Scientist: The target is a GCN5-related N-acetyltransferase, and the site is a mostly helical patch with adjoining loops. The binder is an antibody Fv, numbered sequentially along each chain.

Target: MLQLKVDSEIVLKEIELSDAEEIFKLIDSDRENLRTWLSFVDSTKEIADTKDFIHSIRFLPEDIRDLVTVIIYKNQKIGLIGFKLTDFENKKTEIGYWITKEFENKGIVTKSVVKMIDYAFDTLKLNRIQIKCGIGNEKSSKIPKKLNFKFEGIERSAELLNGKFIDAEVYSILKDEWKF

Starting design: VH: EVQLQQSGPELVQPGASVKISCKTSGYTFTYKIIHWVKQSHGKSLEWIGGILFKLEVSSYKQSFKDKATLTVDKSSSTAYMELNSLTSEDSAVYYCATKFMRYWGQGTLVTVSA VL: DILLTQSPAILSVSPGERVSFSCRASQSVDNNDHWFQQRINGSPRLLIEYATKLQSGIPSRFSGSGSGTDFTLTINSVESEDIADYYCQQSNDTPLTFGSGTKLEIK

Predicted structure:
Amino acid sequence: MLQLKVDSEIVLKEIELSDAEEIFKLIDSDRENLRTWLSFVDSTKEIADTKDFIHSIRFLPEDIRDLVTVIIYKNQKIGLIGFKLTDFENKKTEIGYWITKEFENKGIVTKSVVKMIDYAFDTLKLNRIQIKCGIGNEKSSKIPKKLNFKFEGIERSAELLNGKFIDAEVYSILKDEWKF
Amino acid sequence: EVQLQQSGPELVQPGASVKISCKTSGYTFTYKIIHWVKQSHGKSLEWIGGILFKLEVSSYKQSFKDKATLTVDKSSSTAYMELNSLTSEDSAVYYCATKFMRYWGQGTLVTVSA
Amino acid sequence: DILLTQSPAILSVSPGERVSFSCRASQSVDNNDHWFQQRINGSPRLLIEYATKLQSGIPSRFSGSGSGTDFTLTINSVESEDIADYYCQQSNDTPLTFGSGTKLEIK
């Protein structure tokens, strides 16, 4: 099972079905925080929903499967970071992430994103990575800003979130621009 | 309550095609996969393939790759399986299943007459 | 493809007896083994998920054990309603595969 060491405190472990209970408990314990910007939270009502999510990733053949990892900080599972809809033909992907509120503002997500970018460019040989953030989601958008992503504009009505269509900011970075 | 309602029995001639439907209700999940399973009379269950609704991406057992085509209609929450070039070996009960494989349809009997 | 071998093909027991169904995988499936019951003219019914997890609504006389390549379904006191075919199924790799089944008969 793939593990990416970020530093002495942070490991990204490829998600597996045995993670379902712990990941569900993270979501369930932090629903009001997580649901603010994550549309899947309200539909994640039991451990089986989390198992179905993990299964949907692993069901796909390896050549079209997204890499989704569990963020492990000081041996504790705290959230997820992964690729979304990786397009191996056009060599591009999107990075999505979340952690529970108690672990925010510790630089964990930024370091994890850096590691995923390195993996995408160096191992998967991708060319383009994007991050989309709902307008107003400053906690999320500060990550691509810190990493010098290019702001490409607003994707109008990008997501149905808690009964409302929201716009999203689109940030991207190309392999030739990545100097970390 | 999750329910899968399959289309009714089919009596078809060799060489024809048939399209079986599987309507899901009581289950609205982003990562929904509909699996299809064949059971010939007196024999075990055989996985045909599955389709992920969100991406409309299918995976097939190799022996069914040229036999079956899986599709979905997201607006009606319905999955379809089309079987082509039917022979007597395709006579079987066909099931759909979802939410991993916790919920099963009632089965659709396909009979290919000589 | 991962082959699942079920043995024996037929189990014939008296009511109240304990029975065990065996499933062996051709390679490790970790805990991604599941057990189904199919009564005559019925659809398959999930009993045990992930080797050991009893599904809601399934009588507690059913239990599952095992990991890796060897898995067991147990009924600790067989009842007449348990007459059925029993299948194991793996979800570790595609294609998903089922065992050949074990028929339970009551004397």

How do they meet?

Colleague: Every structure and binding outcome here is a prediction, with no measured affinity behind it. Heavy Ile33, His35, Trp47 and Ser59 gather with light Thr94 around target Phe59. Heavy Tyr31 rests on target Phe53, heavy Phe100 on target His55, and light Y50's ring on target Lys51. Heavy Leu55 and Val57 reach hydrophobic loop residues, while heavy Lys99 and Arg102 form salt bridges with target Glu46 and Asp52, respectively.

Scientist: Each trial modifies the incumbent, the best design so far. What does heavy Arg102 to Ile do?

Colleague: Predicted binding is weaker. This CDR-H3 position loses its salt bridge to target Asp52, isoleucine finds no lasting partner, and the pose shifts. Positive charge probably suits this acidic part of the target.

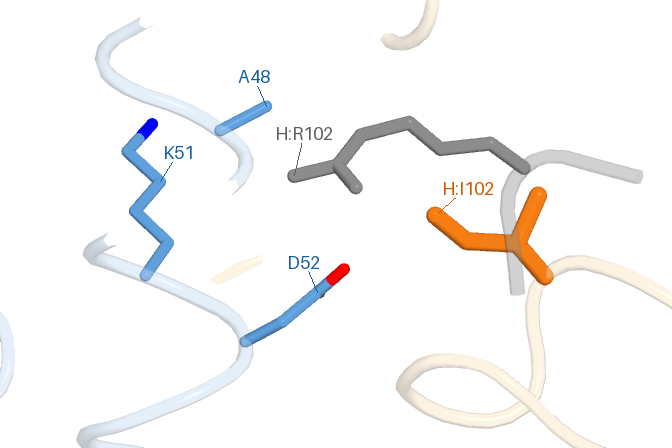
Heavy Arg102 to Ile near target Ala48, Lys51 and Asp52, with the old side chain gray, the new one orange and target residues blue. Here and below, any dashes link polar atoms that lie close in one sampled model; the text goes by what most predictions agree on, which may be fewer bonds.

Scientist: And heavy Ile33 to Asn, in CDR-H1?

Colleague: It is predicted to impair binding. Isoleucine lies against target Ser56 and Phe59, whereas the mutant cannot be placed reliably. A polar amide may be a poor neighbour for that aromatic ring.

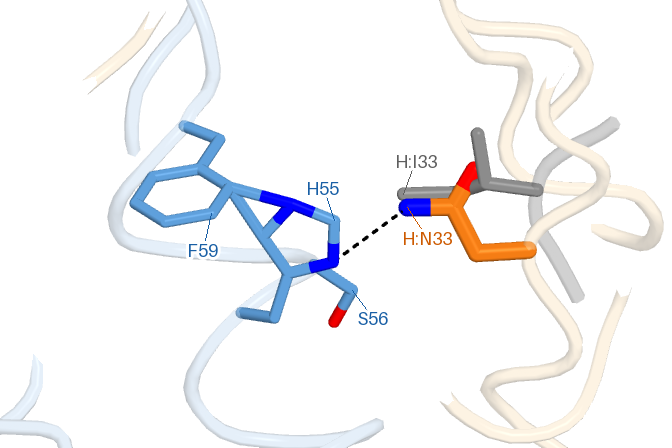
Heavy Ile33 to Asn, with target His55, Ser56 and Phe59.

Scientist: What about heavy Tyr27 to Trp with light Tyr50 to Leu?

Colleague: Predicted affinity is about the same, so the incumbent stays. Heavy position 27 loses a glancing contact with target Asp52, and light position 50 moves from target Lys51 to Ile47. Elsewhere, new packing may offset losses that include the heavy Arg102 salt bridge.

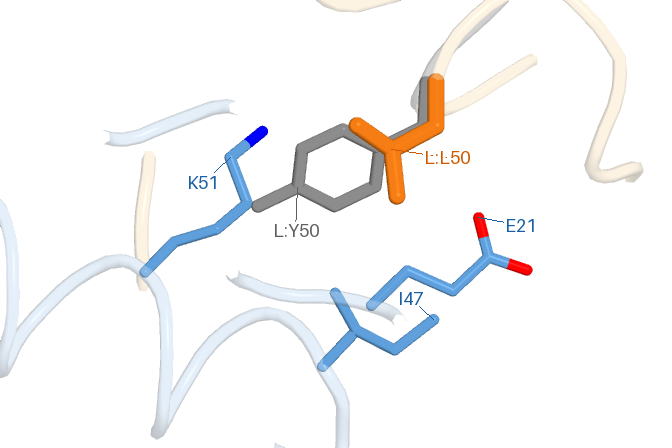
Light Tyr50 to Leu near target Glu21, Ile47 and Lys51, with the old binder overlaid on the new pose.

Scientist: How does heavy Ser59 to Glu fare, in CDR-H2?

Colleague: Predicted affinity decreases. Glutamate keeps serine's contact with target Phe59 and adds a hydrogen bond to target His55. But the pose moves, and the losses, including the heavy Arg102 salt bridge and packing against target Leu85, apparently outweigh the gains.

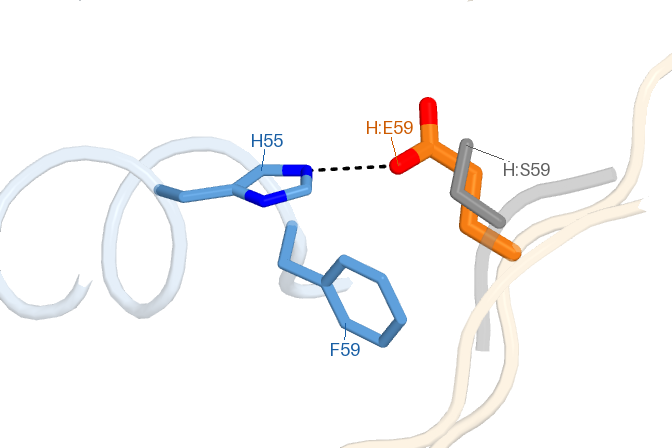
Heavy Ser59 to Glu, overlaid beside target His55 and Phe59.

Scientist: And heavy Ile33 to Val?

Colleague: Predicted binding is stronger, and this becomes the incumbent. Valine stays against target Phe59 but leaves Ser56. Heavy Ser59 gains a hydrogen bond to the target Phe59 backbone, and light Leu96 reaches target His55. A smaller side chain that is still hydrophobic may let its neighbours settle closer.

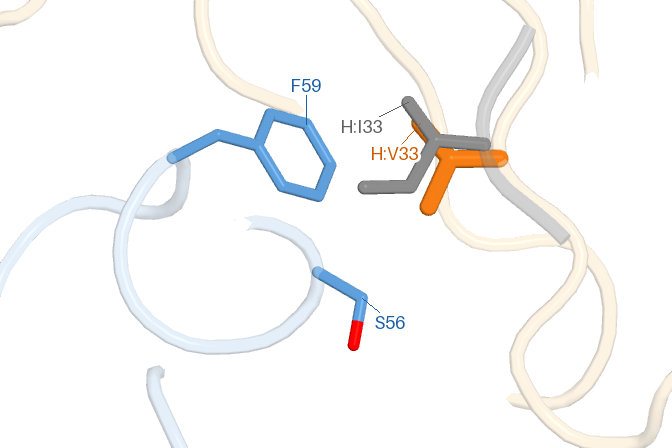
Heavy Ile33 to Val, overlaid beside target Ser56 and Phe59.

Scientist: What happens with light Tyr50 to Met, in CDR-L2?

Colleague: It is predicted to be harmless but no help, so tyrosine stays. Methionine trades target Ala48 and Lys51 for Leu17 as the pose shifts. Light Asn31 and Asn32 lose their hydrogen bonds to target Lys51, perhaps balanced by a new salt bridge from heavy Lys99 to target Asp52.

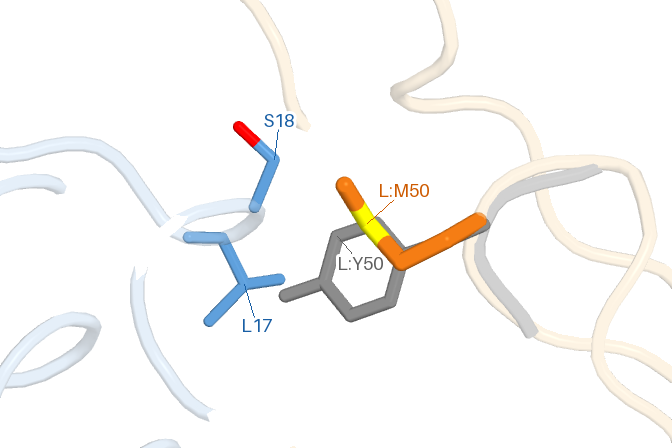
Light Tyr50 to Met, overlaid beside target Leu17 and Ser18.

Scientist: What about heavy His35 to Leu with light Asn32 to Tyr?

Colleague: Predicted binding is much weaker. In the incumbent, the histidine grazes target His55 and Phe59, and the asparagine hydrogen-bonds to target Lys51. The mutant's placement is too uncertain to read contacts from, and neither mutation can be blamed alone.

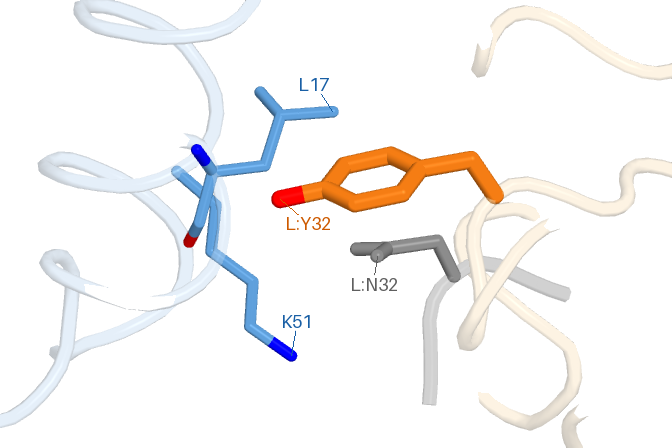
Light Asn32 to Tyr, with target Leu17 and Lys51.

Scientist: And heavy Leu52 to Tyr, in CDR-H2?

Colleague: Predicted affinity decreases sharply. Leucine sits against target Phe59, while tyrosine meets target Ser56 in a shifted pose, and light Asn31 loses its hydrogen bond. The larger ring probably fits poorly in leucine's space.

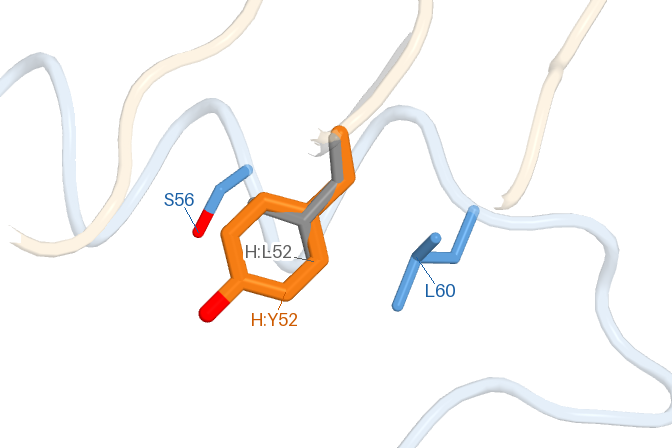
Heavy Leu52 to Tyr, overlaid beside target Ser56 and Leu60.

Scientist: What does heavy Phe100 to Val do, in CDR-H3?

Colleague: Predicted affinity increases greatly, giving a new incumbent. Both side chains contact target His55, but now target Asp52 gains packing from heavy Tyr31 and a salt bridge from heavy Lys99. Removing bulk plausibly lets these neighbours approach the helix.

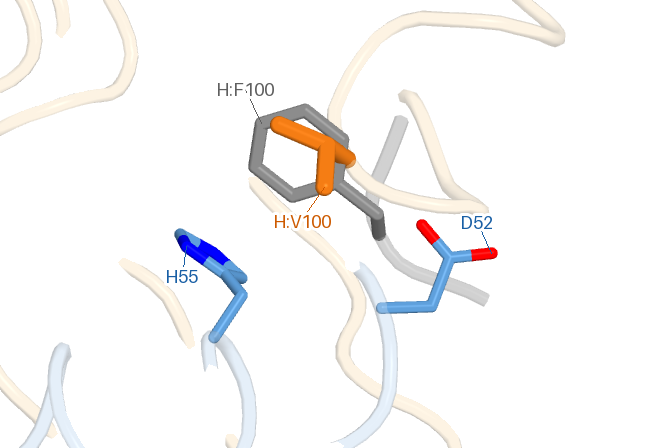
Heavy Phe100 to Val, with target Asp52 and His55.

Scientist: And light Asp93 to Glu, in CDR-L3?

Colleague: Predicted binding is essentially unchanged, and the incumbent stands. The charge is conserved, and neither residue holds a lasting contact with the target.

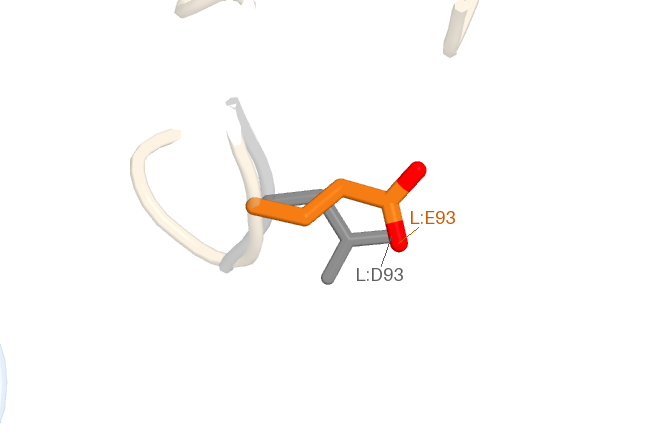
Light Asp93 to Glu, with no target residue close enough to draw.

Scientist: How about light Glu49 to Asp, in the framework?

Colleague: That is predicted to be harmful. Either residue only brushes target Ala48, so the local contacts don't explain it. Farther away, heavy Tyr31 leaves target Asp52 as CDR-H1 contacts rearrange.

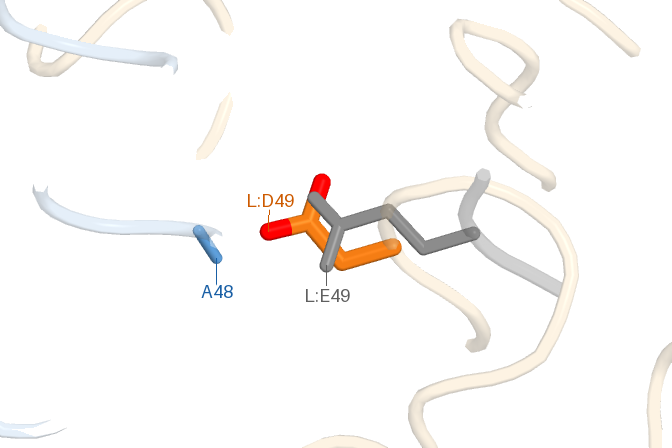
Light Glu49 to Asp, with target Ala48.

Scientist: What about light Ser91 to Val with light Thr94 to Pro?

Colleague: Together these CDR-L3 mutations are predicted to impair binding. Valine keeps only serine's faint contact with target Leu17, and proline meets target Phe59 as threonine does. Elsewhere, light Tyr50 leaves target Ala48, and light Asp30 nears the like-charged target Glu16, which may contribute.

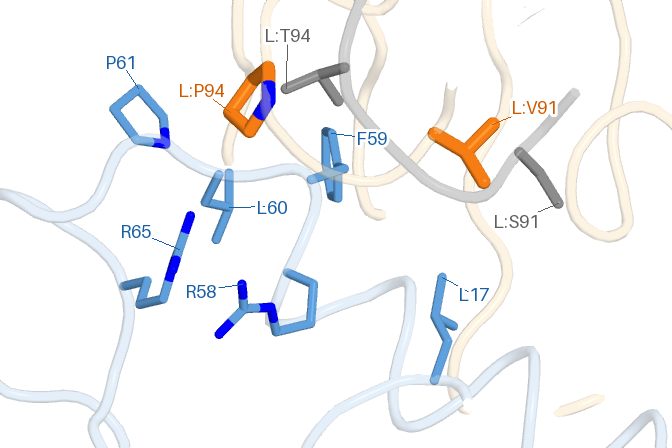
Light Ser91 to Val and Thr94 to Pro, with target residues including Leu17 and Phe59.

Scientist: And heavy Val57 to Leu with light Asp93 to Glu?

Colleague: The pair is predicted to improve binding, and both enter the incumbent. Leucine, in CDR-H2, keeps valine's partners, target Leu60 and Ile64, while the glutamate still has none. Since the light mutation alone is neutral, leucine likely supplies the gain, perhaps by filling this hydrophobic patch more fully.

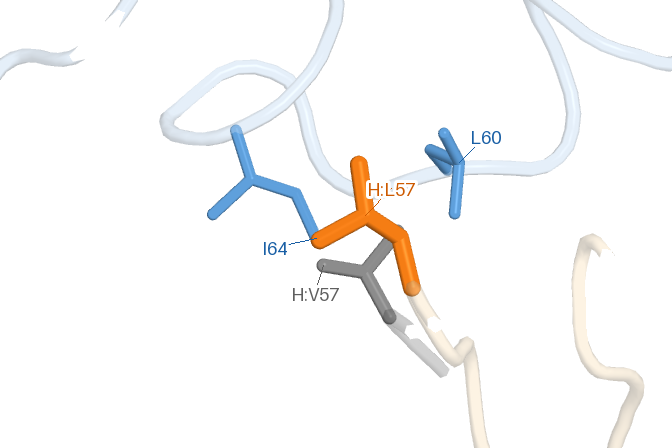
Heavy Val57 to Leu, with target Leu60 and Ile64.

Scientist: What follows from heavy Ser58 to Asn with heavy Ser59 to Lys?

Colleague: Predicted binding is far weaker. Asparagine loses faint contacts with target Leu60, Pro61 and Ile64. Lysine still touches target Phe59 but lacks serine's hydrogen bond to its backbone. Given the earlier glutamate result, long charged side chains may not suit heavy position 59, though this pair doesn't isolate the cause.

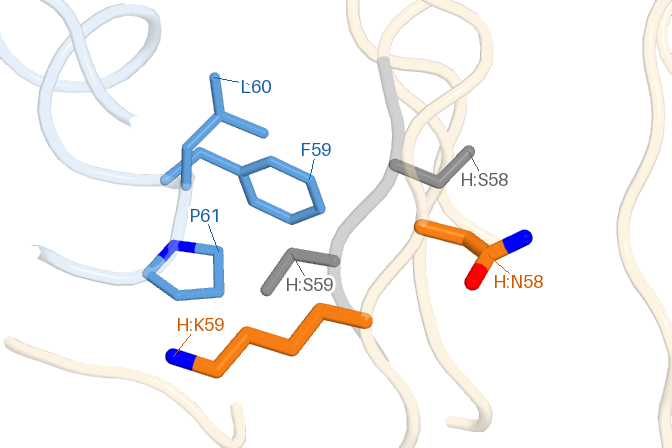
Heavy Ser58 to Asn and Ser59 to Lys, with target Phe59, Leu60 and Pro61.

Scientist: And light Ser91 to Val by itself?

Colleague: Predicted affinity holds about level, so serine stays. Both residues merely skim target Leu17 and His55. That points to the proline, or the combination, in the earlier pair, although the incumbent has since changed.

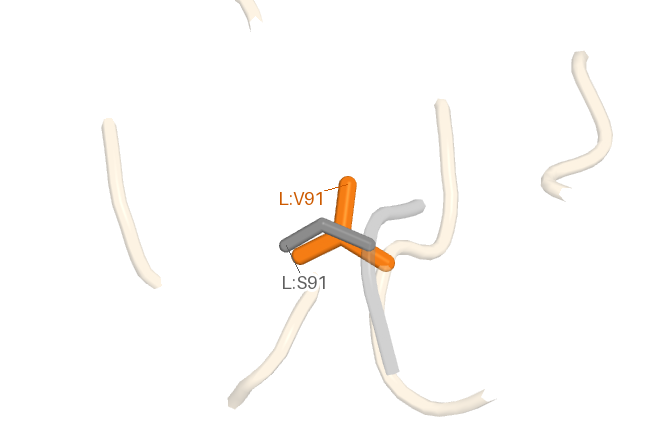
Light Ser91 to Val, with no target residue near enough to show.

Scientist: How about heavy Tyr31 to Phe with light Asn32 to Ser?

Colleague: They are predicted to be harmful. Phenylalanine keeps target Phe53 and adds Ser56, but the shorter serine, in CDR-L1, drops the hydrogen bond to target Lys51 and only grazes Leu17. That lost bond is a plausible cause, though neither mutation is tested alone.

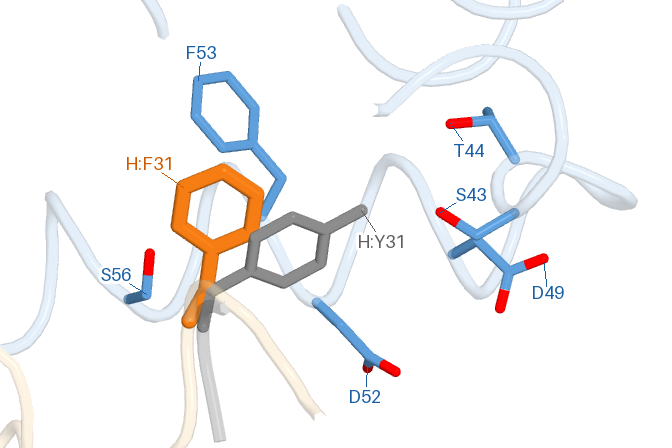
Heavy Tyr31 to Phe, with target residues including Asp52, Phe53 and Ser56.

Scientist: And heavy Leu52 to Tyr with light Tyr50 to Phe?

Colleague: Predicted affinity decreases steeply. Heavy Tyr52 keeps contact with target Phe59 this time, while light Phe50 retains target Lys51 but loses Ala48. These modest changes hardly explain the drop, but the heavy mutation's earlier result makes it the likelier cause.

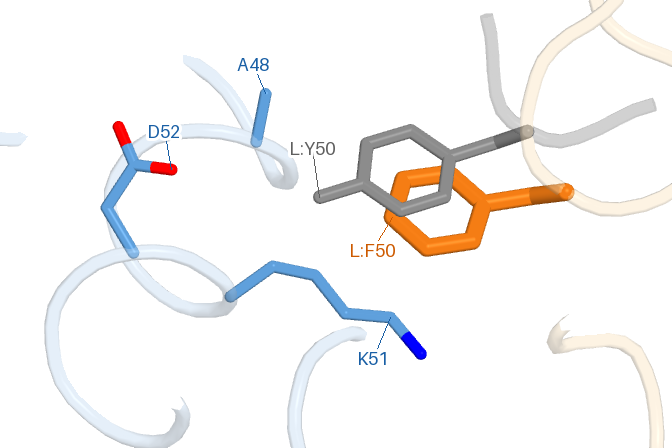
Light Tyr50 to Phe, with target Ala48, Lys51 and Asp52.

Scientist: Which design is best overall?

Colleague: The one carrying heavy Ile33 to Val, Val57 to Leu and Phe100 to Val, plus the apparently neutral light Asp93 to Glu. Its predicted binding is much stronger than the starting design's, and its interface is modelled with confidence.

Final design: VH: EVQLQQSGPELVQPGASVKISCKTSGYTFTYKVIHWVKQSHGKSLEWIGGILFKLELSSYKQSFKDKATLTVDKSSSTAYMELNSLTSEDSAVYYCATKVMRYWGQGTLVTVSA VL: DILLTQSPAILSVSPGERVSFSCRASQSVDNNDHWFQQRINGSPRLLIEYATKLQSGIPSRFSGSGSGTDFTLTINSVESEDIADYYCQQSNETPLTFGSGTKLEIK

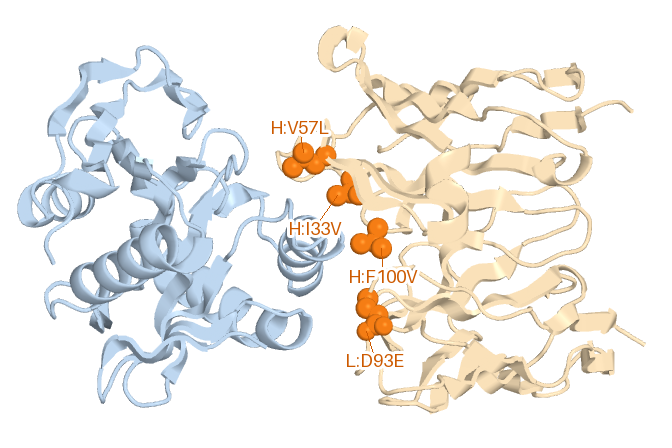
The final complex, with the target pale blue, the binder pale orange and the changed side chains as orange spheres.

Scientist: So what does this target want from a binder?

Colleague: The predictions favor hydrophobic side chains of carefully matched size: heavy Val33 and Leu52 against target Phe59, heavy Val100 against target His55, and heavy Leu57 against target Leu60 and Ile64. Aromatic rings flank these, with heavy Tyr31 on target Phe53 and the more replaceable light Tyr50 on target Ala48 and Lys51.

They also favor compact hydrogen-bonding partners: heavy Ser59 for the target Phe59 backbone, heavy His35 for target His55, and light Asn31 and Asn32 for target Lys51. Positive charges meet the acidic patch, heavy Lys99 pairing with target Asp49 and Asp52, and light Lys53 with target Glu46.

On the heavy chain, they argue against asparagine at 33, aromatic bulk at 52 or 100, long charged residues at 59 and isoleucine in place of Arg102. On the light chain, they argue against shortening Glu49 and, less certainly, against replacing Asn32 or putting proline at 94.